# Substitutions in a minibinder against a peroxiredoxin

The target was a thioredoxin-dependent peroxiredoxin from Burkholderiales, a peroxide-reducing enzyme. Its binding site spanned several helices and loops.

Target sequence: MSLQDKLDAFRADFKAGKPPFNAPPEIHPVMERATAELIASGQAARAIKAGDRAPHFNLKDQDGNDVSSAALLVKGPLVVTFYRGVWCPYCNIELQAINEVLPQIQTYGANVVAISPQTPVNSRKSVRTNELGFPVLSDVNGQTGADFGLRFALPHYLVELYKNLKNDLPTFNNDPSWTLPMPARYVIGQDGIVLYSEVNPDYTRRPDPSHIFPVLEKATANA

Starting minibinder, 64 residues: QSESDYMREMMEDEARRFARAYGYDDEELAELMQMVDEDFDEDGEGNYFYFPFRLWLIWYRRNQ

A model of the two together, with the target as the first chain:
């Protein structure tokens, strides 16, 4: 079953109001409006893409250790996945799918990191919840997401909905901004050039992790 | 009664509601309650999306 099949299965149950969410039907148009406005903004087309030089980062992992993109790139290609937070079901499903293919990614000499605006405590929760075998980095204040062109502000009406749902992003992120990264996946070559990019302004849709294998194979063939 | 106690009670209530909805027995409910305890070991916070997603994932895996 593909990643998108699992995402679609969750979305169908959620929109149908099934347990355990019992989603009130009025929330769906609000969330869908926010996604449509983000798509229409054109911001995803201006994000870092294949061919660009990747911004550098040095962020704390889930255990408070510093993780440097430059240091990882010395070792091999770097797979970077930006996600919204442990509270996001779609993000968790994607992280699990990436984790399932982690051994295959590693056969190419590549490392994987996930990045979110969450505090290290919440990044550790992402690791535990999804049983991840790769570091989860905390982009506090969202600067790395912004450097990649991924950070957007939630519209007023979505902020109000999130507060009612006790999805308090300022607490998760220790950041009052009500901003998130668009979900994204990158492969960065050892020379710092992006070899593969996917930016997903529709957070319910994510390309399958297997899409990175041809890029990783080519990168190791040229090393 | 602290905010953490309130959130734990909400998660416990959600687990019971889920168990009733899908016909879980007492042993299965005890497993769901263990998940509540585990989620509070590090953070002590509730969220509309997070704990229900963990419940949904258990259900989804059982019905595949």
């Amino acid at each position: 079953m593909s990643l998108q099949d699992k995402l679609d299965a969750f979305r169908a149950d959620f929109k149908a109001g099934k347990p355990p969410f019992n989603a009130p039907p009025e929330i769906h148009p609000v969330m869908e409006r926010a996604t449509a406005e983000l798509i229409a903004s054109g911001q995803a087309a201006r994000a870092i893409k294949a061919g660009d030089r990747a911004p550098h980062f040095n962020l704390k992992d889930q255990d408070g250790n510093d993780v440097s993109s430059a240091a990882l790139l010395v070792k091999g290609p770097l797979v970077v996945t930006f996600y919204r937070g442990v509270w996001c079901p779609y993000c968790n499903i994607e992280l699990q799918a990436i984790n399932e293919v982690l051994p295959q990614i590693q056969t190419y000499g590549a490392n994987v990191v996930a990045i979110s605006p969450q505090t290290p405590v919440n990044s550790r929760k992402s690791v535990r919840t999804n049983e991840l075998g790769f570091p989860v980095l905390s982009d506090v204040n969202g600067q790395t997401g912004a450097d990649f062109g991924l950070r957007f502000a939630l519209p007023h009406y979505l902020v109000e909905l999130y507060k009612n749902l006790k999805n308090d992003l300022p607490t998760f992120n220790n950041d009052p901004s009500w901003t998130l990264p668009m979900p994204a996946r990158y492969v960065i070559g050892q020379d710092g050039i992006v070899l593969y990019s996917e930016v997903n302004p529709d957070y319910t849709r994510r390309p399958d992790p297997s899409h990175i294998f041809p890029v990783l194979e080519k990168a190791t063939a040229n090393a | 009664q602290s905010e953490s106690d309130y959130m734990r009670e909400m998660m416990e209530d959600e687990a019971r509601r889920f168990a009733r909805a899908y016909g879980y027995d007492d042993e299965e409910l005890a497993e769901l309650m263990q998940m509540v305890d585990e989620d509070f070991d590090e953070d002590g916070e509730g969220n509309y999306f997070y704990f229900p997603f963990r419940l949904w994932l258990i259900w989804y895996r059982r019905n595949q």

On the target, the site included a P19/P20/F21 loop, a nonpolar patch around F10, P89 and I93, and the basic residues R124, K125 and R128. Below, residues belong to the binder unless marked as the target's. All structures and binding outcomes were computed predictions, not measurements.

## E42R/R54S

Loop residue E42 formed a salt bridge with target R128, while R54 in helix 3 sat near that same positive charge. Once E42R/R54S was made, the binder was predicted to grip more loosely than the starting design, which remained the running best. The variant could not be placed reliably. Charge reversal beside the basic patch may have hurt, but neither substitution was isolated.

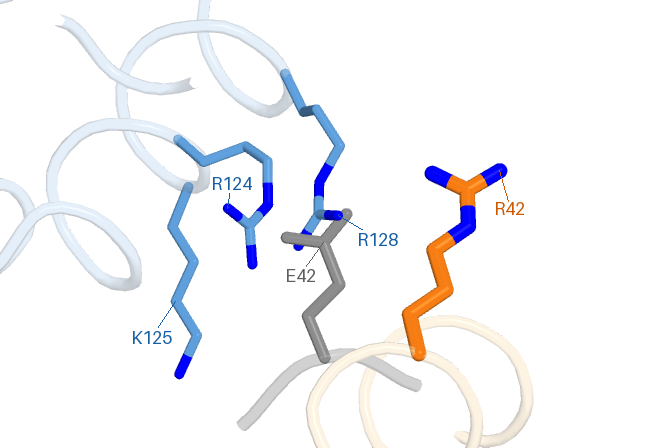
E42R near target R124, K125 and R128, with the old side chain gray, the new one orange and target residues blue. The close-ups each come from a single predicted structure, whose polar contacts are dashed; the text goes by what most predictions agree on, which may be fewer bonds.

## P52L/Y60F

In helix 3, P52 rested against target P20 and F21, and Y60 grazed target M1, K6 and A9. All told, the variant was predicted to bind more strongly and became the running best. L52 kept proline's partners and F60 settled against target M1 and A9, although N47 lost hydrogen bonds to target K166 and N167. Either a steadier helix or better nonpolar packing could explain the gain.

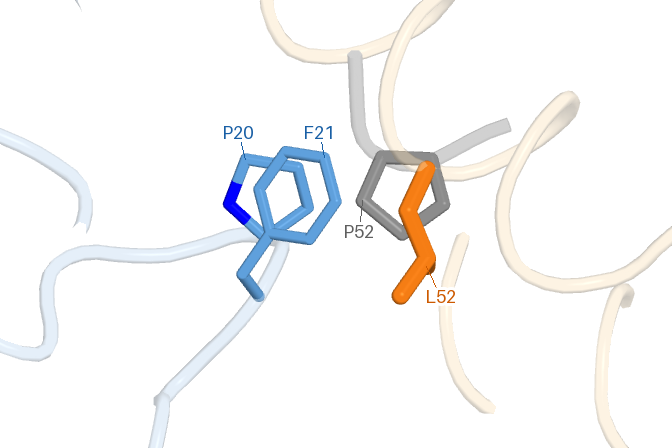
P52L beside target P20 and F21.

## E14Q

E14 in helix 1 hydrogen-bonded to target N22. Our model estimated that E14Q left binding essentially unchanged, so it was not kept. Q14 instead touched target P20 and hydrogen-bonded to its backbone, apparently an even trade.

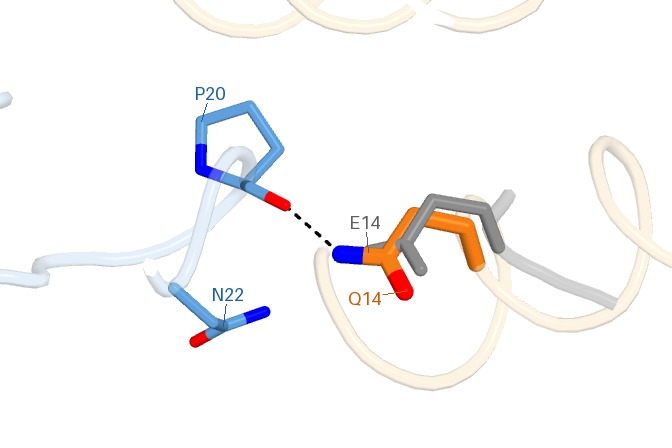
E14Q beside target P20 and N22.

## Y22Q/E42H/Y50W/R54V

Y22 in helix 1 lay against target P19 and hydrogen-bonded to its backbone, while E42 paired with target R124 and R128. In helix 3, Y50 contacted target V86, K125 and T129, hydrogen-bonding to the last, which R54 only brushed. Together, the substitutions yielded a far looser predicted binder and were discarded. No dependable pose emerged, so lost polar bonds and tryptophan's bulk were only possible causes.

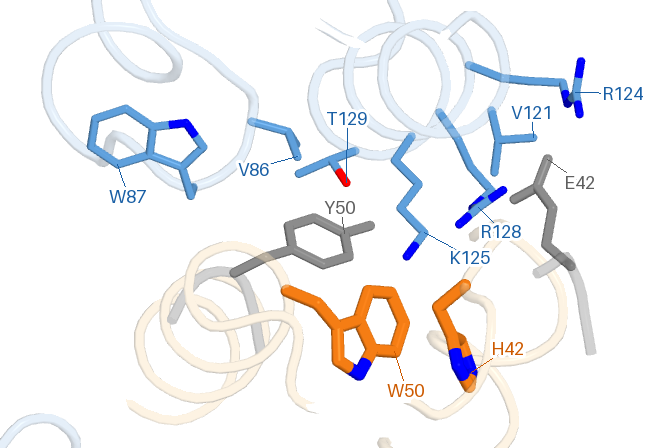
Y50W and E42H laid onto the earlier design's pose, with target V86, W87, V121, R124, K125, R128 and T129.

## Y22I/E42D/F49Y/L52Y

Y22 held target P19, and E42 bridged target R124 and R128. In helix 3, F49 touched target F21 and W87, and L52 touched target P20 and F21. The computed verdict was a loss, and the running best stood. D42, Y49 and Y52 retained those partners, with Y49 adding target L165 and N167, but I22 lost its hold. That made position 22 a plausible, unproven cause.

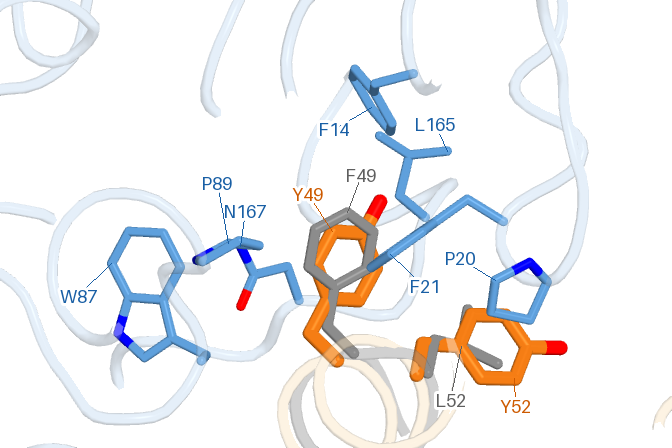
F49Y and L52Y among target F14, P20, F21, W87, P89, L165 and N167.

## L57A

L57 in helix 3 scarcely reached target Q96. The L57A variant was expected to bind about as well as the running best and was set aside. A57 made no lasting contact, suggesting that leucine had contributed little.

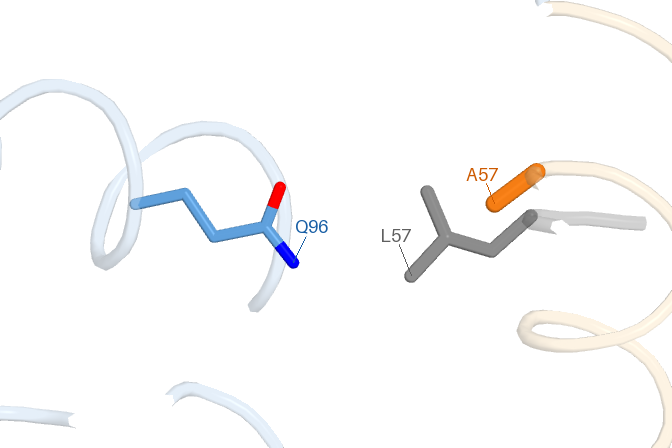
L57A near target Q96.

## L57E

The same leucine, in marginal contact with target Q96, was changed to glutamate. With L57E made, the binder was predicted to grip more tightly, and it became the running best. E57 formed a salt bridge with target K6 and a hydrogen bond with target Q96, while W56 and F60 also met that lysine. Glutamate probably supplied polar pairing that neither leucine nor alanine could.

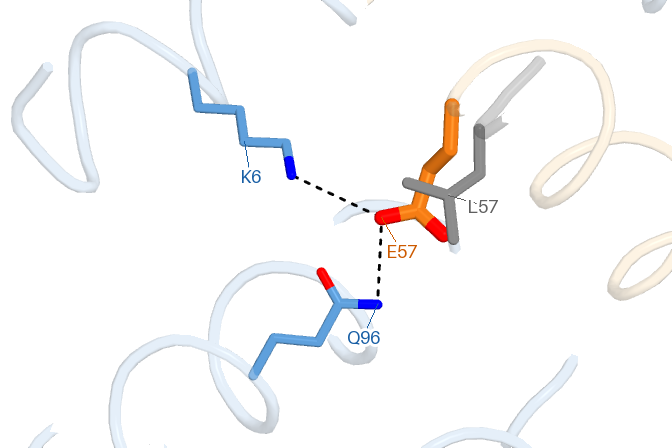
L57E with target K6 and Q96.

## A21I/G44A

A21 in helix 1 touched target P19, while loop residue G44 had no stable partner. Overall, the variant bound no differently in the prediction and was not adopted. I21 still met target P19 and A44 stayed unengaged. F18 lost contact with that proline, perhaps offsetting any benefit from the larger side chain.

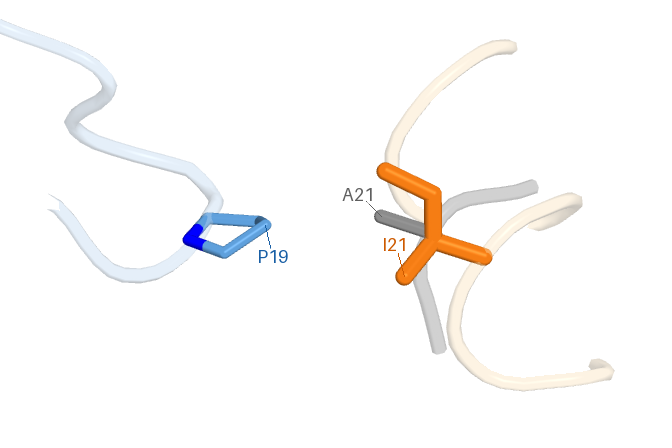
A21I beside target P19.

## D39E/D43E/E45L/Y50L

D39 in helix 2 and E45 in the loop engaged target K125, and loop residue D43 contacted target V121 and R124. Y50 lay against target V86 and T129, hydrogen-bonding to the latter. Our model estimated that the set boosted binding, and it was carried forward.

E39 kept a salt bridge and L45 a backbone hydrogen bond to target K125, while E43 disengaged. L50 preserved the packing without a hydroxyl, suggesting that tyrosine's hydrogen bond was dispensable. These contacts did not explain the gain.

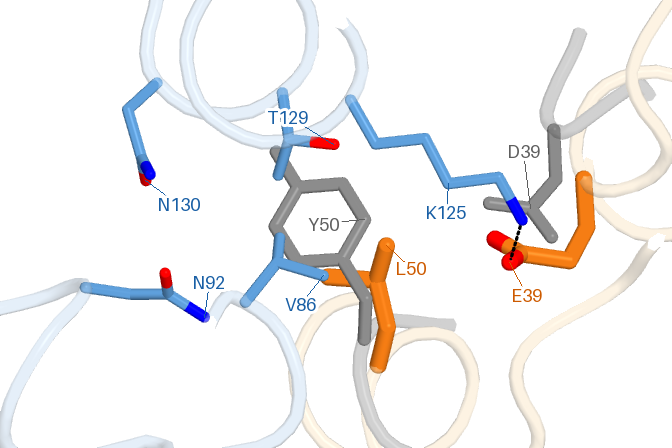
Y50L and D39E with target V86, N92, K125, T129 and N130.

## F49T/W59E

In helix 3, F49 now leaned on target L165 and N167, and W59 on target D13. Applied to this binder, F49T/W59E yielded tighter predicted binding and a new running best. T49 hydrogen-bonded to target N167, and E59 had no persistent contact. W56 gained packing against target D13, as did M10 against target K166. The small polar threonine may have suited its amide partner, though its effect was not isolated.

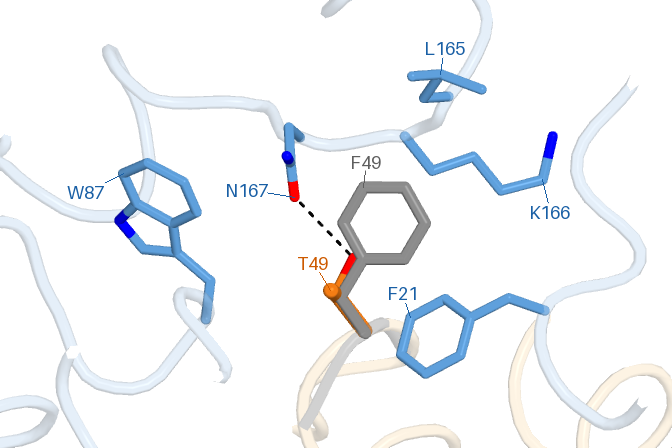
F49T with target F21, W87, L165, K166 and N167.

## E14Q/V36A/E42D/T49Q

E14 contacted target P20 and N22, E42 paired with target R124, and T49 bonded to target N167. V36 in helix 2 had no regular partner. The computed verdict was neutral, leaving the running best in place. Q14 and Q49 gained hydrogen bonds to the backbones of target P20 and L165, respectively, while the shorter D42 lost its salt bridge. These effects may have cancelled.

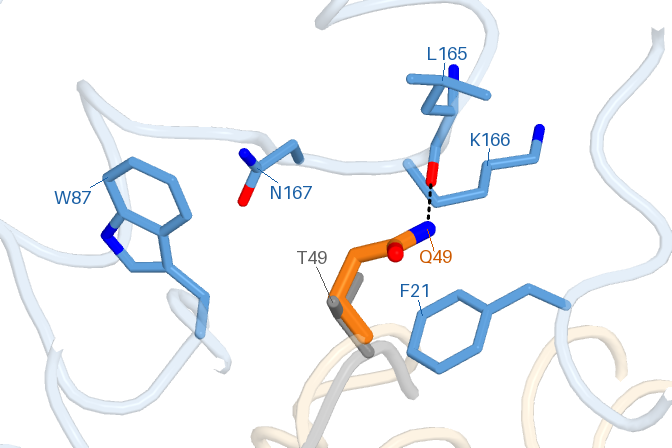
T49Q with target F21, W87, L165, K166 and N167.

## S4R/M10E/A21I/E27A

In helix 1, M10 touched target K166 and A21 touched target P19. Neither S4 in that helix nor E27 in helix 2 engaged the target. The variant was expected to bind about as well as the running best and was not retained. E10 replaced packing with a salt bridge to target K166, I21 kept alanine's partner, and R4 and A27 remained unengaged. The charge pair may have been worth no more than methionine's packing.

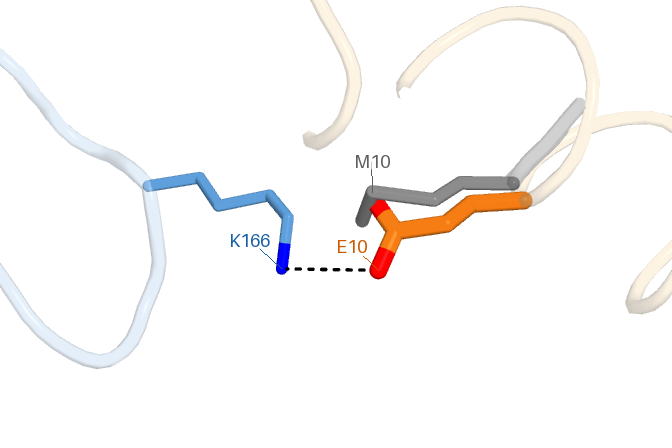
M10E beside target K166.

## A21I/G44A on the later background

This pair was tried again, with A21 still against target P19 and G44 still free. Once it was made, the binder was predicted to grip more loosely, so the running best stayed. I21 kept its contact and A44 skimmed target V121 and N122, but D41 and L45 both lost interactions with target K125. Because the pair had earlier been neutral, the since-altered loop may have depended more on glycine's flexibility.

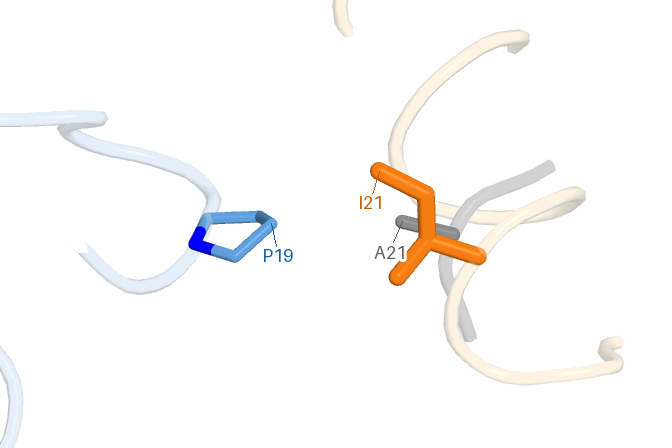
A21I with target P19.

## E42D/G44A

In the loop, E42 formed a salt bridge with target R124, and G44 had no partner. All told, the variant was predicted to bind more weakly and was dropped. D42 lost the bridge, A44 only grazed target K125, and M10, E14 and D41 each lost an interaction. Shorter reach, a stiffer loop or both could have been responsible.

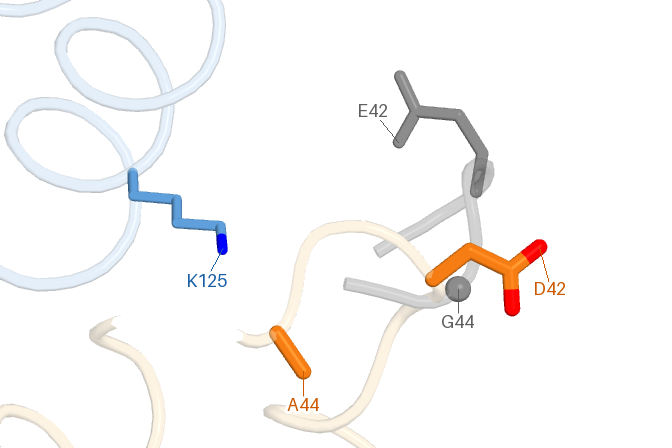
E42D and G44A near target K125, with the old binder laid onto the new pose.

## D41W/F53L

Loop residue D41 lay against target K125 in a salt bridge, and F53 in helix 3 nestled among target F10, P89, N92 and I93. Our model estimated that D41W/F53L greatly diminished binding, and it was rejected. W41 found no stable contact, L53 kept the same neighbors, and E14 and T49 lost their hydrogen bonds to the target. The missing charge pair or leucine's poorer filling of the nonpolar patch could have contributed.

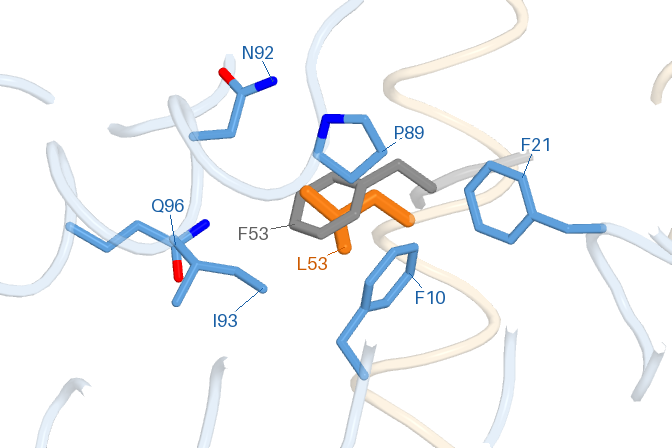
F53L among target F10, F21, P89, N92, I93 and Q96.

## The final design and the target's preferences

The overall best carried D39E/D43E/E45L/F49T/Y50L/P52L/L57E/W59E/Y60F. It was predicted to bind far better than the start, with a confidently modelled interface.

Final sequence: QSESDYMREMMEDEARRFARAYGYDDEELAELMQMVDEEFDEEGLGNYTLFLFRLWEIEFRRNQ

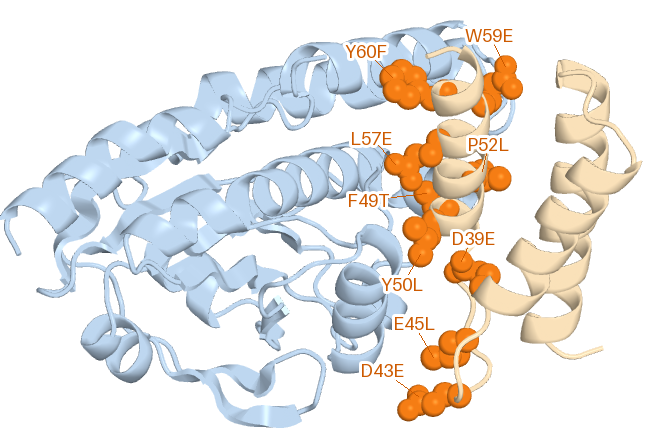
The final complex, with the target pale blue, the binder pale orange and side chains that differ from the start as orange spheres.

The predictions favored a largely nonpolar face on helix 3: L50 against target V86 and T129, L52 and L55 against target P20, aromatic F53 and W56 around target F10 and I93, and F60 against target M1. Polar partners flanked this face, with T49 bonding to target N167 and E57 to target K6 and Q96. Only the gain from E57 was traced to a single substitution.

Beyond that helix, the favored design held target P19 with aromatic F18 and Y22, and met target K125 and R124 with acidic D41 and E42. Although the evidence came from combined substitutions, the predictions argued against removing those acids, replacing Y22, shrinking F53 or giving up glycine at position 44 in the final loop.